The target is the phage gp6-like head-tail connector protein.

Target sequence: MLEKIKLALRIDDDSLDEEIQDSIDAAKADLKLSGVVESKIVETDPLIIRAIKTFCKCEFSTDDKESERYKDSYEMIKNHLTLSIDYTTEVTL

Starting minibinder: SNEELRERFGQAISFFTRNGVPEELLLAAARGDRREADRLVEGYSDRERERVRRAADRALENDDLFDSADDEEMALRIALGLYEALQRAAAR

The two are predicted to dock like this:
Amino acid sequence: MLEKIKLALRIDDDSLDEEIQDSIDAAKADLKLSGVVESKIVETDPLIIRAIKTFCKCEFSTDDKESERYKDSYEMIKNHLTLSIDYTTEVTL
Amino acid sequence: SNEELRERFGQAISFFTRNGVPEELLLAAARGDRREADRLVEGYSDRERERVRRAADRALENDDLFDSADDEEMALRIALGLYEALQRAAAR
Repeated sequence: MLEKIKLALRIDDDSLDEEIQDSIDAAKADLKLSGVVESKIVETDPLIIRAIKTFCKCEFSTDDKESERYKDSYEMIKNHLTLSIDYTTEVTL
Repeated sequence: SNEELRERFGQAISFFTRNGVPEELLLAAARGDRREADRLVEGYSDRERERVRRAADRALENDDLFDSADDEEMALRIALGLYEALQRAAAR
């Protein structure tokens, strides 16, 4: 996950690794808090990857208008996930 | 309006038409018109629904193909609307 996010942010050194990992962890925590079941927050799922990537793009963007767009995009993904039975019900689905 | 969507988000809209999503459906998804999206998908065959799903998958996987955060957001909005319409149709 960390390397995917670094690529998306166009960061090619280790200087921000801890901050990026904290952002990844914050995105997962926010999804869980919003009702996404933890067992469905998997780093191989394209929707989960896109949610985390978009959250990080929002946090690391230096342009307020871009940051606002990424925030809106993250909220759209989160709303989709929290309304989906596939992401909000226990593993027995 | 549909014309305003075409002008402002041409790259996002072009992506979906090139991937075989009917313009009525992608514009309904872009507007958030759930009722219209559901009506359209209800009439689609399994093959048509699979084409729509593949287009949404490609939009998710290729977020770096869009030149602006605005087009990236619109492509995401359309992709999520398509997934949701397909999921609702499958639940019936």

All structures and binding effects here are predictions, not measurements, and may be mistaken.

The first variant puts lysine in place of the binder's Leu60, and computed binding falls sharply. The leucine rests against target Leu47, its backbone hydrogen-bonded to target Arg50. With lysine no reliable complex emerges, perhaps because a positive charge suits neither neighbor.

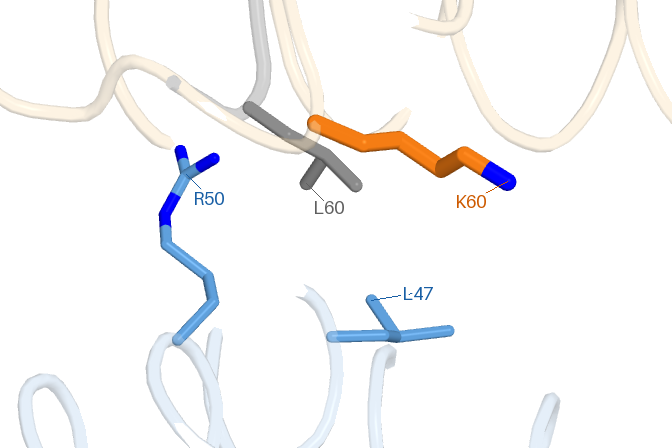
Lysine (orange) in place of Leu60 (gray), with target Leu47 and Arg50 (blue). Throughout, dashed lines are the polar contacts of just the one model drawn; the text goes by what most predictions agree on, which may be fewer bonds.

Histidine in place of Glu73 brings a large predicted gain. The glutamate pairs with target Arg69 but sits close to the like charge of target Asp72. Histidine lies against both, keeps the contact with target Met76 and hydrogen-bonds to target Ser73. Less repulsion and a closer fit probably outweigh the lost salt bridge. This variant becomes the incumbent.

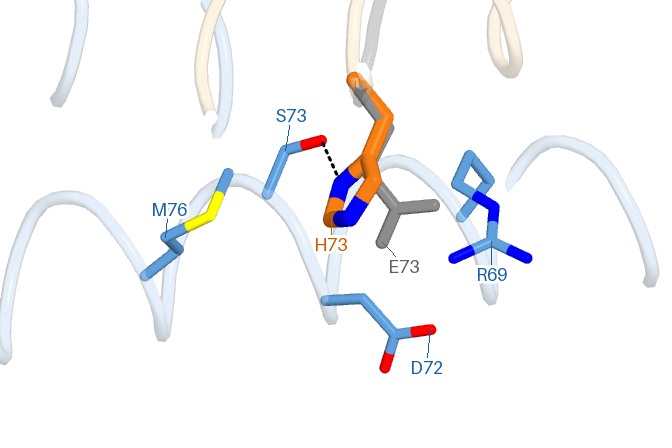
Histidine in place of Glu73, with target Arg69, Asp72, Ser73 and Met76.

With arginine in place of His73, the design is expected to be a weaker binder. Arginine only grazes target Met76 and gives up the ring's other contacts, while binder Asp70 loses its salt bridge to target Arg69. Removing the negative charge is apparently not the whole story.

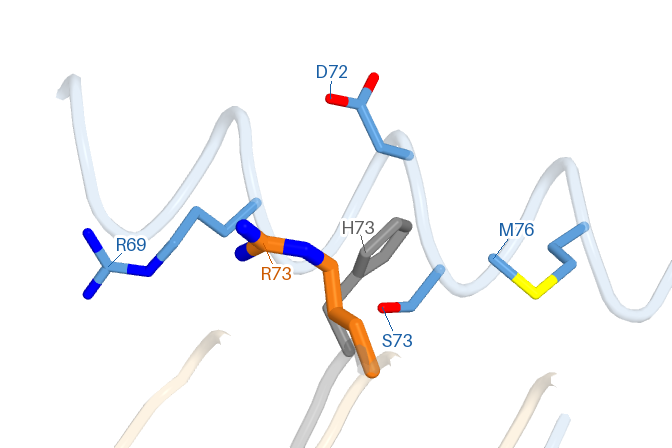
Arginine in place of His73, with target Arg69, Asp72, Ser73 and Met76.

Tryptophan in place of Asp63, aspartate in place of Ala69, phenylalanine in place of Leu76 and asparagine in place of Glu84 together come out far behind in the prediction. No convincing complex forms. Losing Asp63's salt bridges to target Arg50, Lys53 and Lys57 is one possible cause among several.

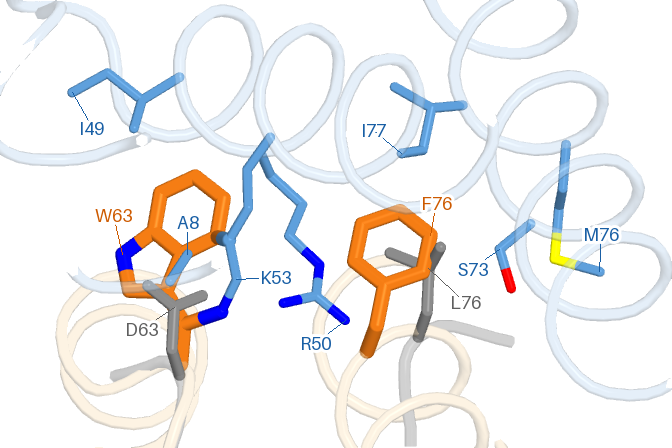
Tryptophan and phenylalanine in place of Asp63 and Leu76, with target Arg50, Lys53 and Met76.

Next come lysine in place of Leu60, threonine in place of Asp63, glycine in place of Ala69 and lysine in place of Arg77, for a large predicted loss. The binder again has no dependable placement, which Lys60 alone is enough to cause in the starting design.

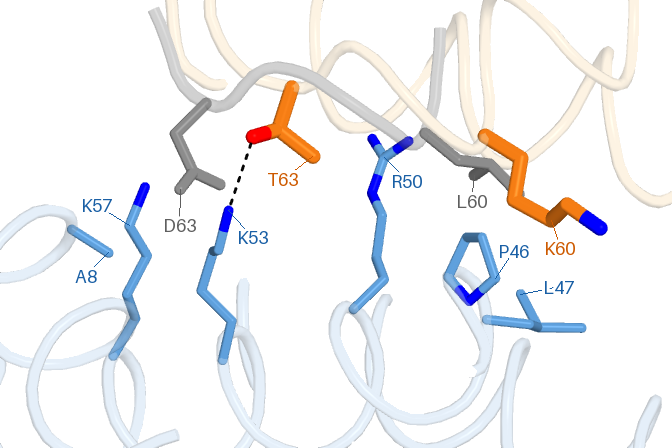
Threonine and lysine in place of Asp63 and Leu60, with target Leu47, Arg50 and Lys53.

Leucine in place of Glu72 sends computed binding down. Leucine reaches target Tyr70 but forfeits salt bridges to target Arg50 and Lys57, and binder Asp63 also lets go of that lysine. The nonpolar contact seems a poor trade for charge pairing.

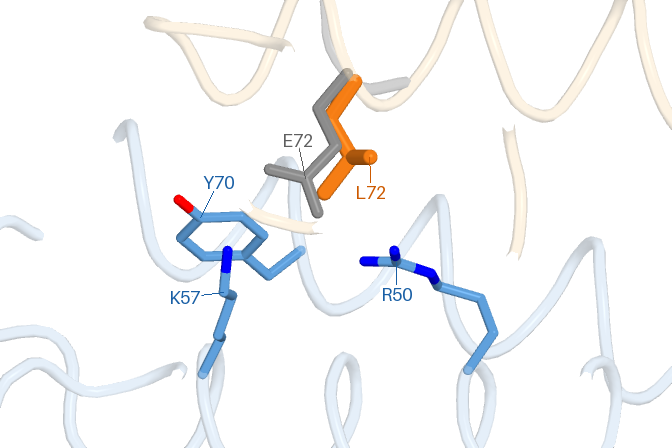
Leucine in place of Glu72, with target Arg50, Lys57 and Tyr70.

Combining lysine in place of Asp64, phenylalanine in place of Glu72, histidine in place of Leu76 and arginine in place of Glu84 is predicted to be very damaging. The binder shifts, losing Asp64's salt bridge to target Arg10 and those of Glu72. Arg84 pairs with target Asp86, but binder Asp63 leaves target Lys53 and approaches target Glu66, a like charge.

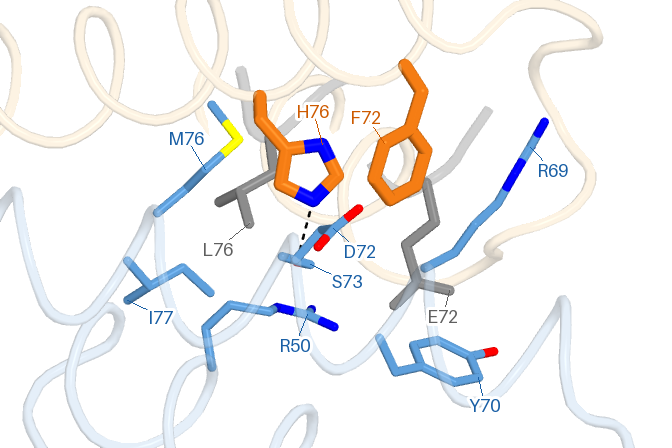
Histidine and phenylalanine in place of Leu76 and Glu72, with target Arg50, Arg69 and Ser73.

Lysine in place of Arg77 leaves computed binding essentially unchanged. Either side chain leans on target Met76, presumably through its aliphatic stem. The incumbent keeps arginine.

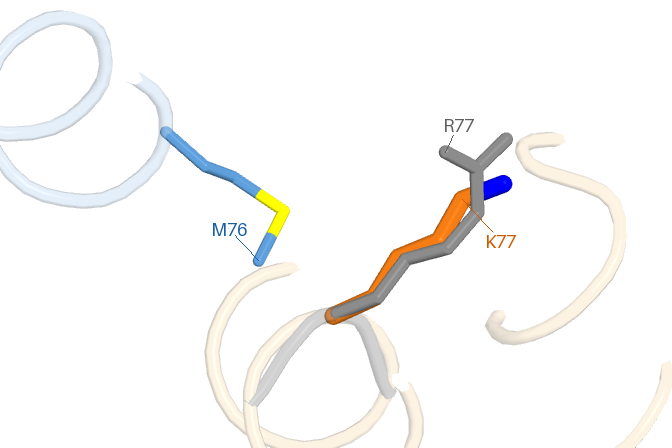
Lysine in place of Arg77, with target Met76.

A variant with tyrosine in place of Phe9, glutamate in place of Asp70, arginine in place of His73 and glycine in place of Ala75 is expected to be a much weaker binder. Glu70 fails to hold the salt bridge to target Arg69, and most of the histidine's contacts vanish. Positions 9 and 75 make no lasting target contact, though glycine may loosen the helix.

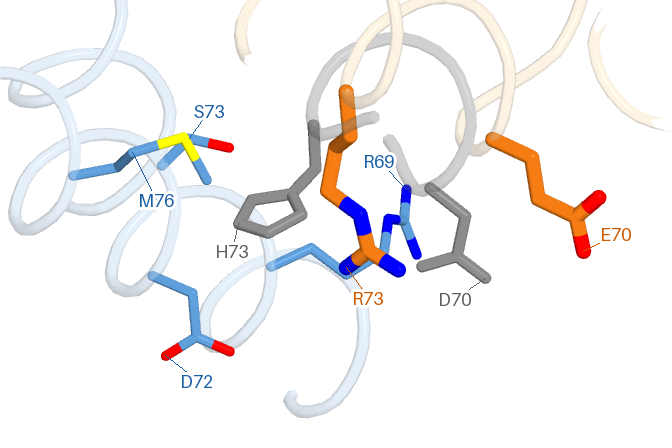
Arginine and glutamate in place of His73 and Asp70, with target Arg69 and Asp72.

With tyrosine in place of both Leu60 and Asp63, isoleucine in place of Asp70 and tryptophan in place of Leu76, computed binding drops steeply. There is no trustworthy complex to inspect, but the edits remove acids that pair with the target's basic residues and add bulk that may not fit.

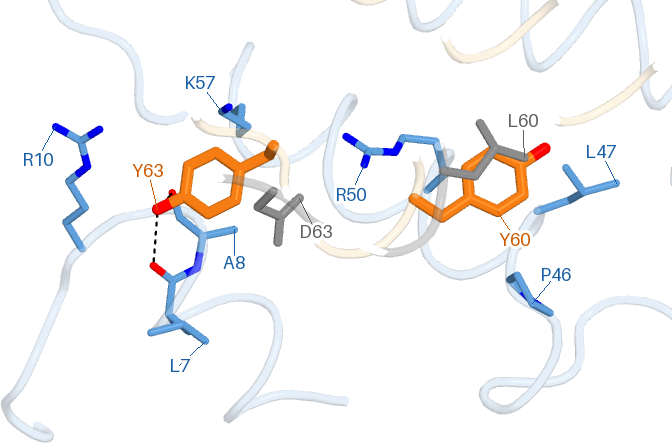
Tyrosines in place of Asp63 and Leu60, with target Leu47, Arg50 and Lys57.

Glutamate in place of Leu60, methionine in place of Ala69, tyrosine in place of Arg77 and serine in place of Gln87 give a large predicted loss. Glu60 forms a salt bridge with target Arg50, but the binder moves and His73 slips off target Arg69 and Asp72. Methionine also loses alanine's contacts with target Arg69 and Tyr70, possibly for lack of room.

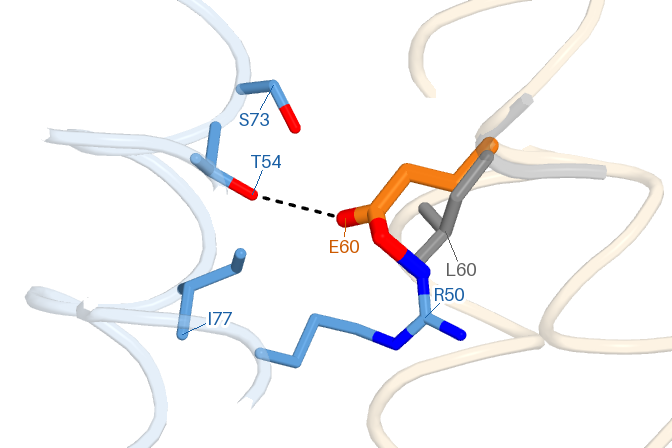
Glutamate in place of Leu60, the old binder overlaid on the new pose, with target Arg50 and Thr54.

Methionine in place of Asp63, serine in place of Asp70, aspartate in place of Glu72 and proline in place of Arg77 land far behind in the prediction. Positions 63, 70 and 72 lose their salt bridges, although binder Asp64 picks up target Arg50, Lys53 and Lys57 as the chain repositions. Aspartate may be too short at 72, and proline probably strains the helix.

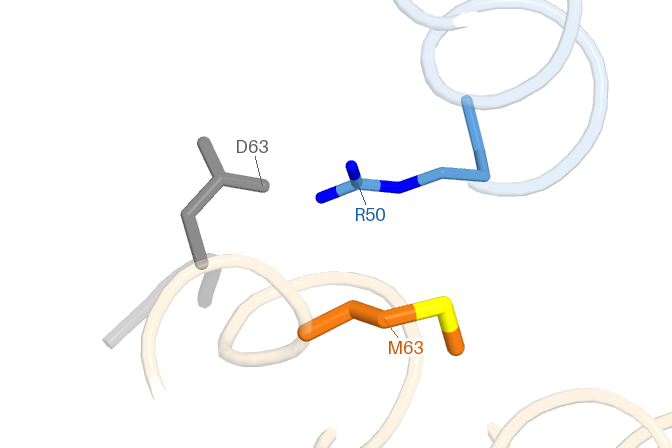
Methionine in place of Asp63, the old binder overlaid on the new pose, with target Arg50.

Another variant has tyrosine in place of Leu60, asparagine in place of Asp63, serine in place of Asp70 and isoleucine in place of Gln87, and computed binding goes far down. The binder's placement is uncertain. Plausibly, neutral polar groups cannot stand in for the aspartates, but the other edits could equally be responsible.

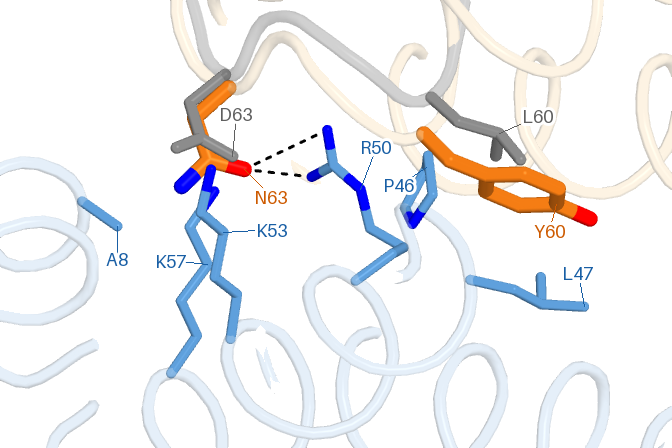
Asparagine and tyrosine in place of Asp63 and Leu60, with target Leu47, Arg50 and Lys53.

Methionine in place of Ala59, glutamate in place of Asp71 and isoleucine in place of both Leu76 and Leu82 come out ahead in the prediction. Ile76 stays against target Met76 and Ile77 while trading target Ser73 for Arg50. That arginine also gains backbone hydrogen bonds from binder Met59 and Asn62. Binder Glu61 now meets target Pro46, though Asp63 releases target Lys57. Positions 71 and 82 stay off the interface, so a better fit around the arginine is the likeliest explanation, but no single edit can be credited. All four join His73 in the new incumbent.

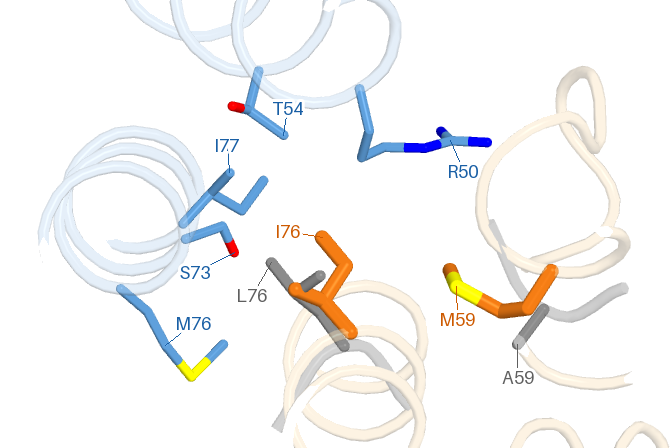
Isoleucine and methionine in place of Leu76 and Ala59, with target Arg50, Met76 and Ile77.

Glutamate in place of Met59, tyrosine in place of both Leu60 and Asp64, and leucine in place of Glu84 are predicted to be highly damaging together. Glu59 gains a salt bridge to target Arg50, but positions 59 and 60 lose their backbone hydrogen bonds to it. Leu84 still touches target His80, without the glutamate's hydrogen bond.

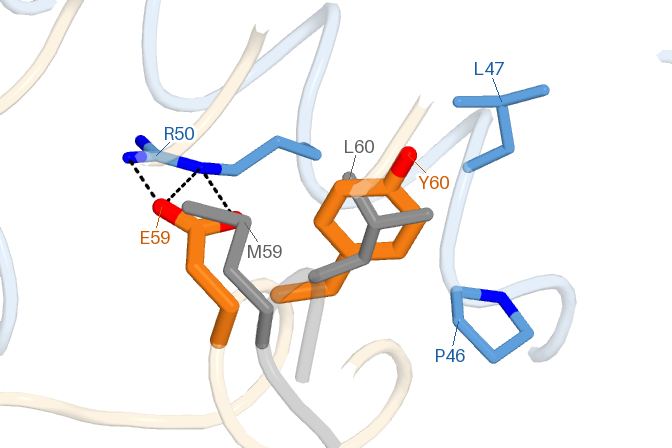
Tyrosine and glutamate in place of Leu60 and Met59, with target Pro46, Leu47 and Arg50.

Tyrosine in place of each of Met59, Asp70 and Gln87, plus isoleucine in place of Arg77, produces a heavy predicted loss. The new rings at 59 and 70 lie against target Arg50 and Arg69, but the salt bridges to those arginines from binder Glu72 and Asp70 are gone. Ile76 also parts from target Arg50 and Met76.

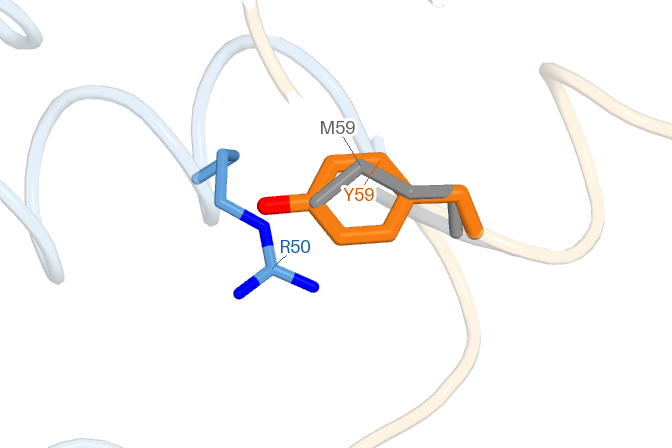
Tyrosine in place of Met59, with target Arg50.

With glutamate in place of Asp57, valine in place of Asn62, tyrosine in place of Asp64 and arginine in place of Glu72, the design is expected to be a far weaker binder. It finds no settled position. Arginine at 72 would face target Arg50 and Lys57, making repulsion a reasonable suspect.

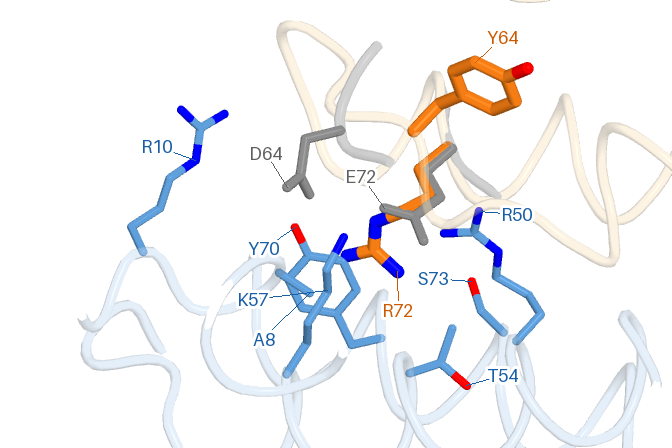
Arginine and tyrosine in place of Glu72 and Asp64, overlaid on the earlier pose, with target Arg10, Arg50 and Lys57.

Tyrosine in place of Leu60, on its own, lowers computed binding sharply. Like leucine, it touches target Pro46, Leu47 and Arg50 and keeps the backbone hydrogen bond. Binder Tyr83 loses touch with target Leu47, which hints at crowding, but the contacts hardly explain so large a drop.

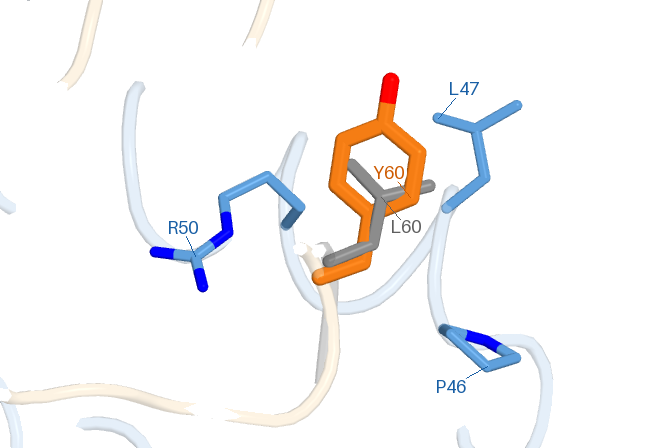
Tyrosine in place of Leu60, with target Pro46, Leu47 and Arg50.

The best design overall carries Met59, Glu71, His73, Ile76 and Ile82. Its interface is modelled with confidence, and it is expected to be a much stronger binder than the start.

Final sequence: SNEELRERFGQAISFFTRNGVPEELLLAAARGDRREADRLVEGYSDRERERVRRAADRMLENDDLFDSADEEHMAIRIALGIYEALQRAAAR

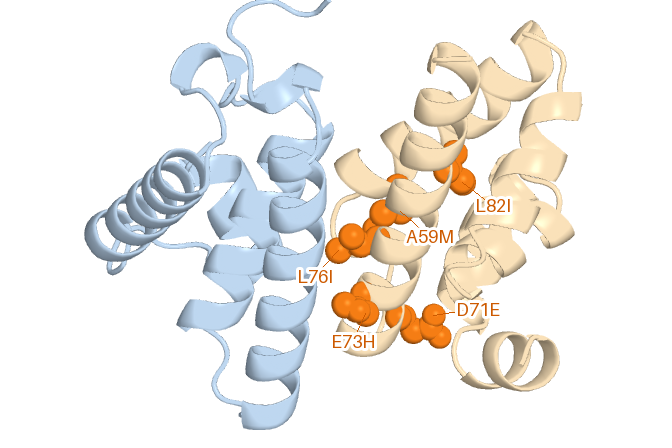
The final complex, target pale blue and binder pale orange, with side chains that differ from the start as orange spheres.

Against this target, the predictions favor acids facing its basic residues: binder Asp63 at target Lys53, Asp70 at target Arg69, and Glu72 at target Arg50 and Lys57, though only Glu72 is tested alone. Position 73, beside the target's acidic Asp72, prefers histidine to either glutamate or arginine. Backbone hydrogen bonds from binder residues 59, 60 and 62 hold target Arg50, and Glu84 hydrogen-bonds to target His80.

The favored packing is mostly aliphatic and modest in size: binder Leu60 on target Pro46 and Leu47, Ala69 by target Tyr70, and Ile76 and Leu80 on target Met76 and Ile77. Position 77 accepts arginine or lysine. The predictions argue against lysine or tyrosine at 60 and leucine at 72, and, less certainly because those edits come in groups, against removing the other interface acids or crowding this face with aromatic rings.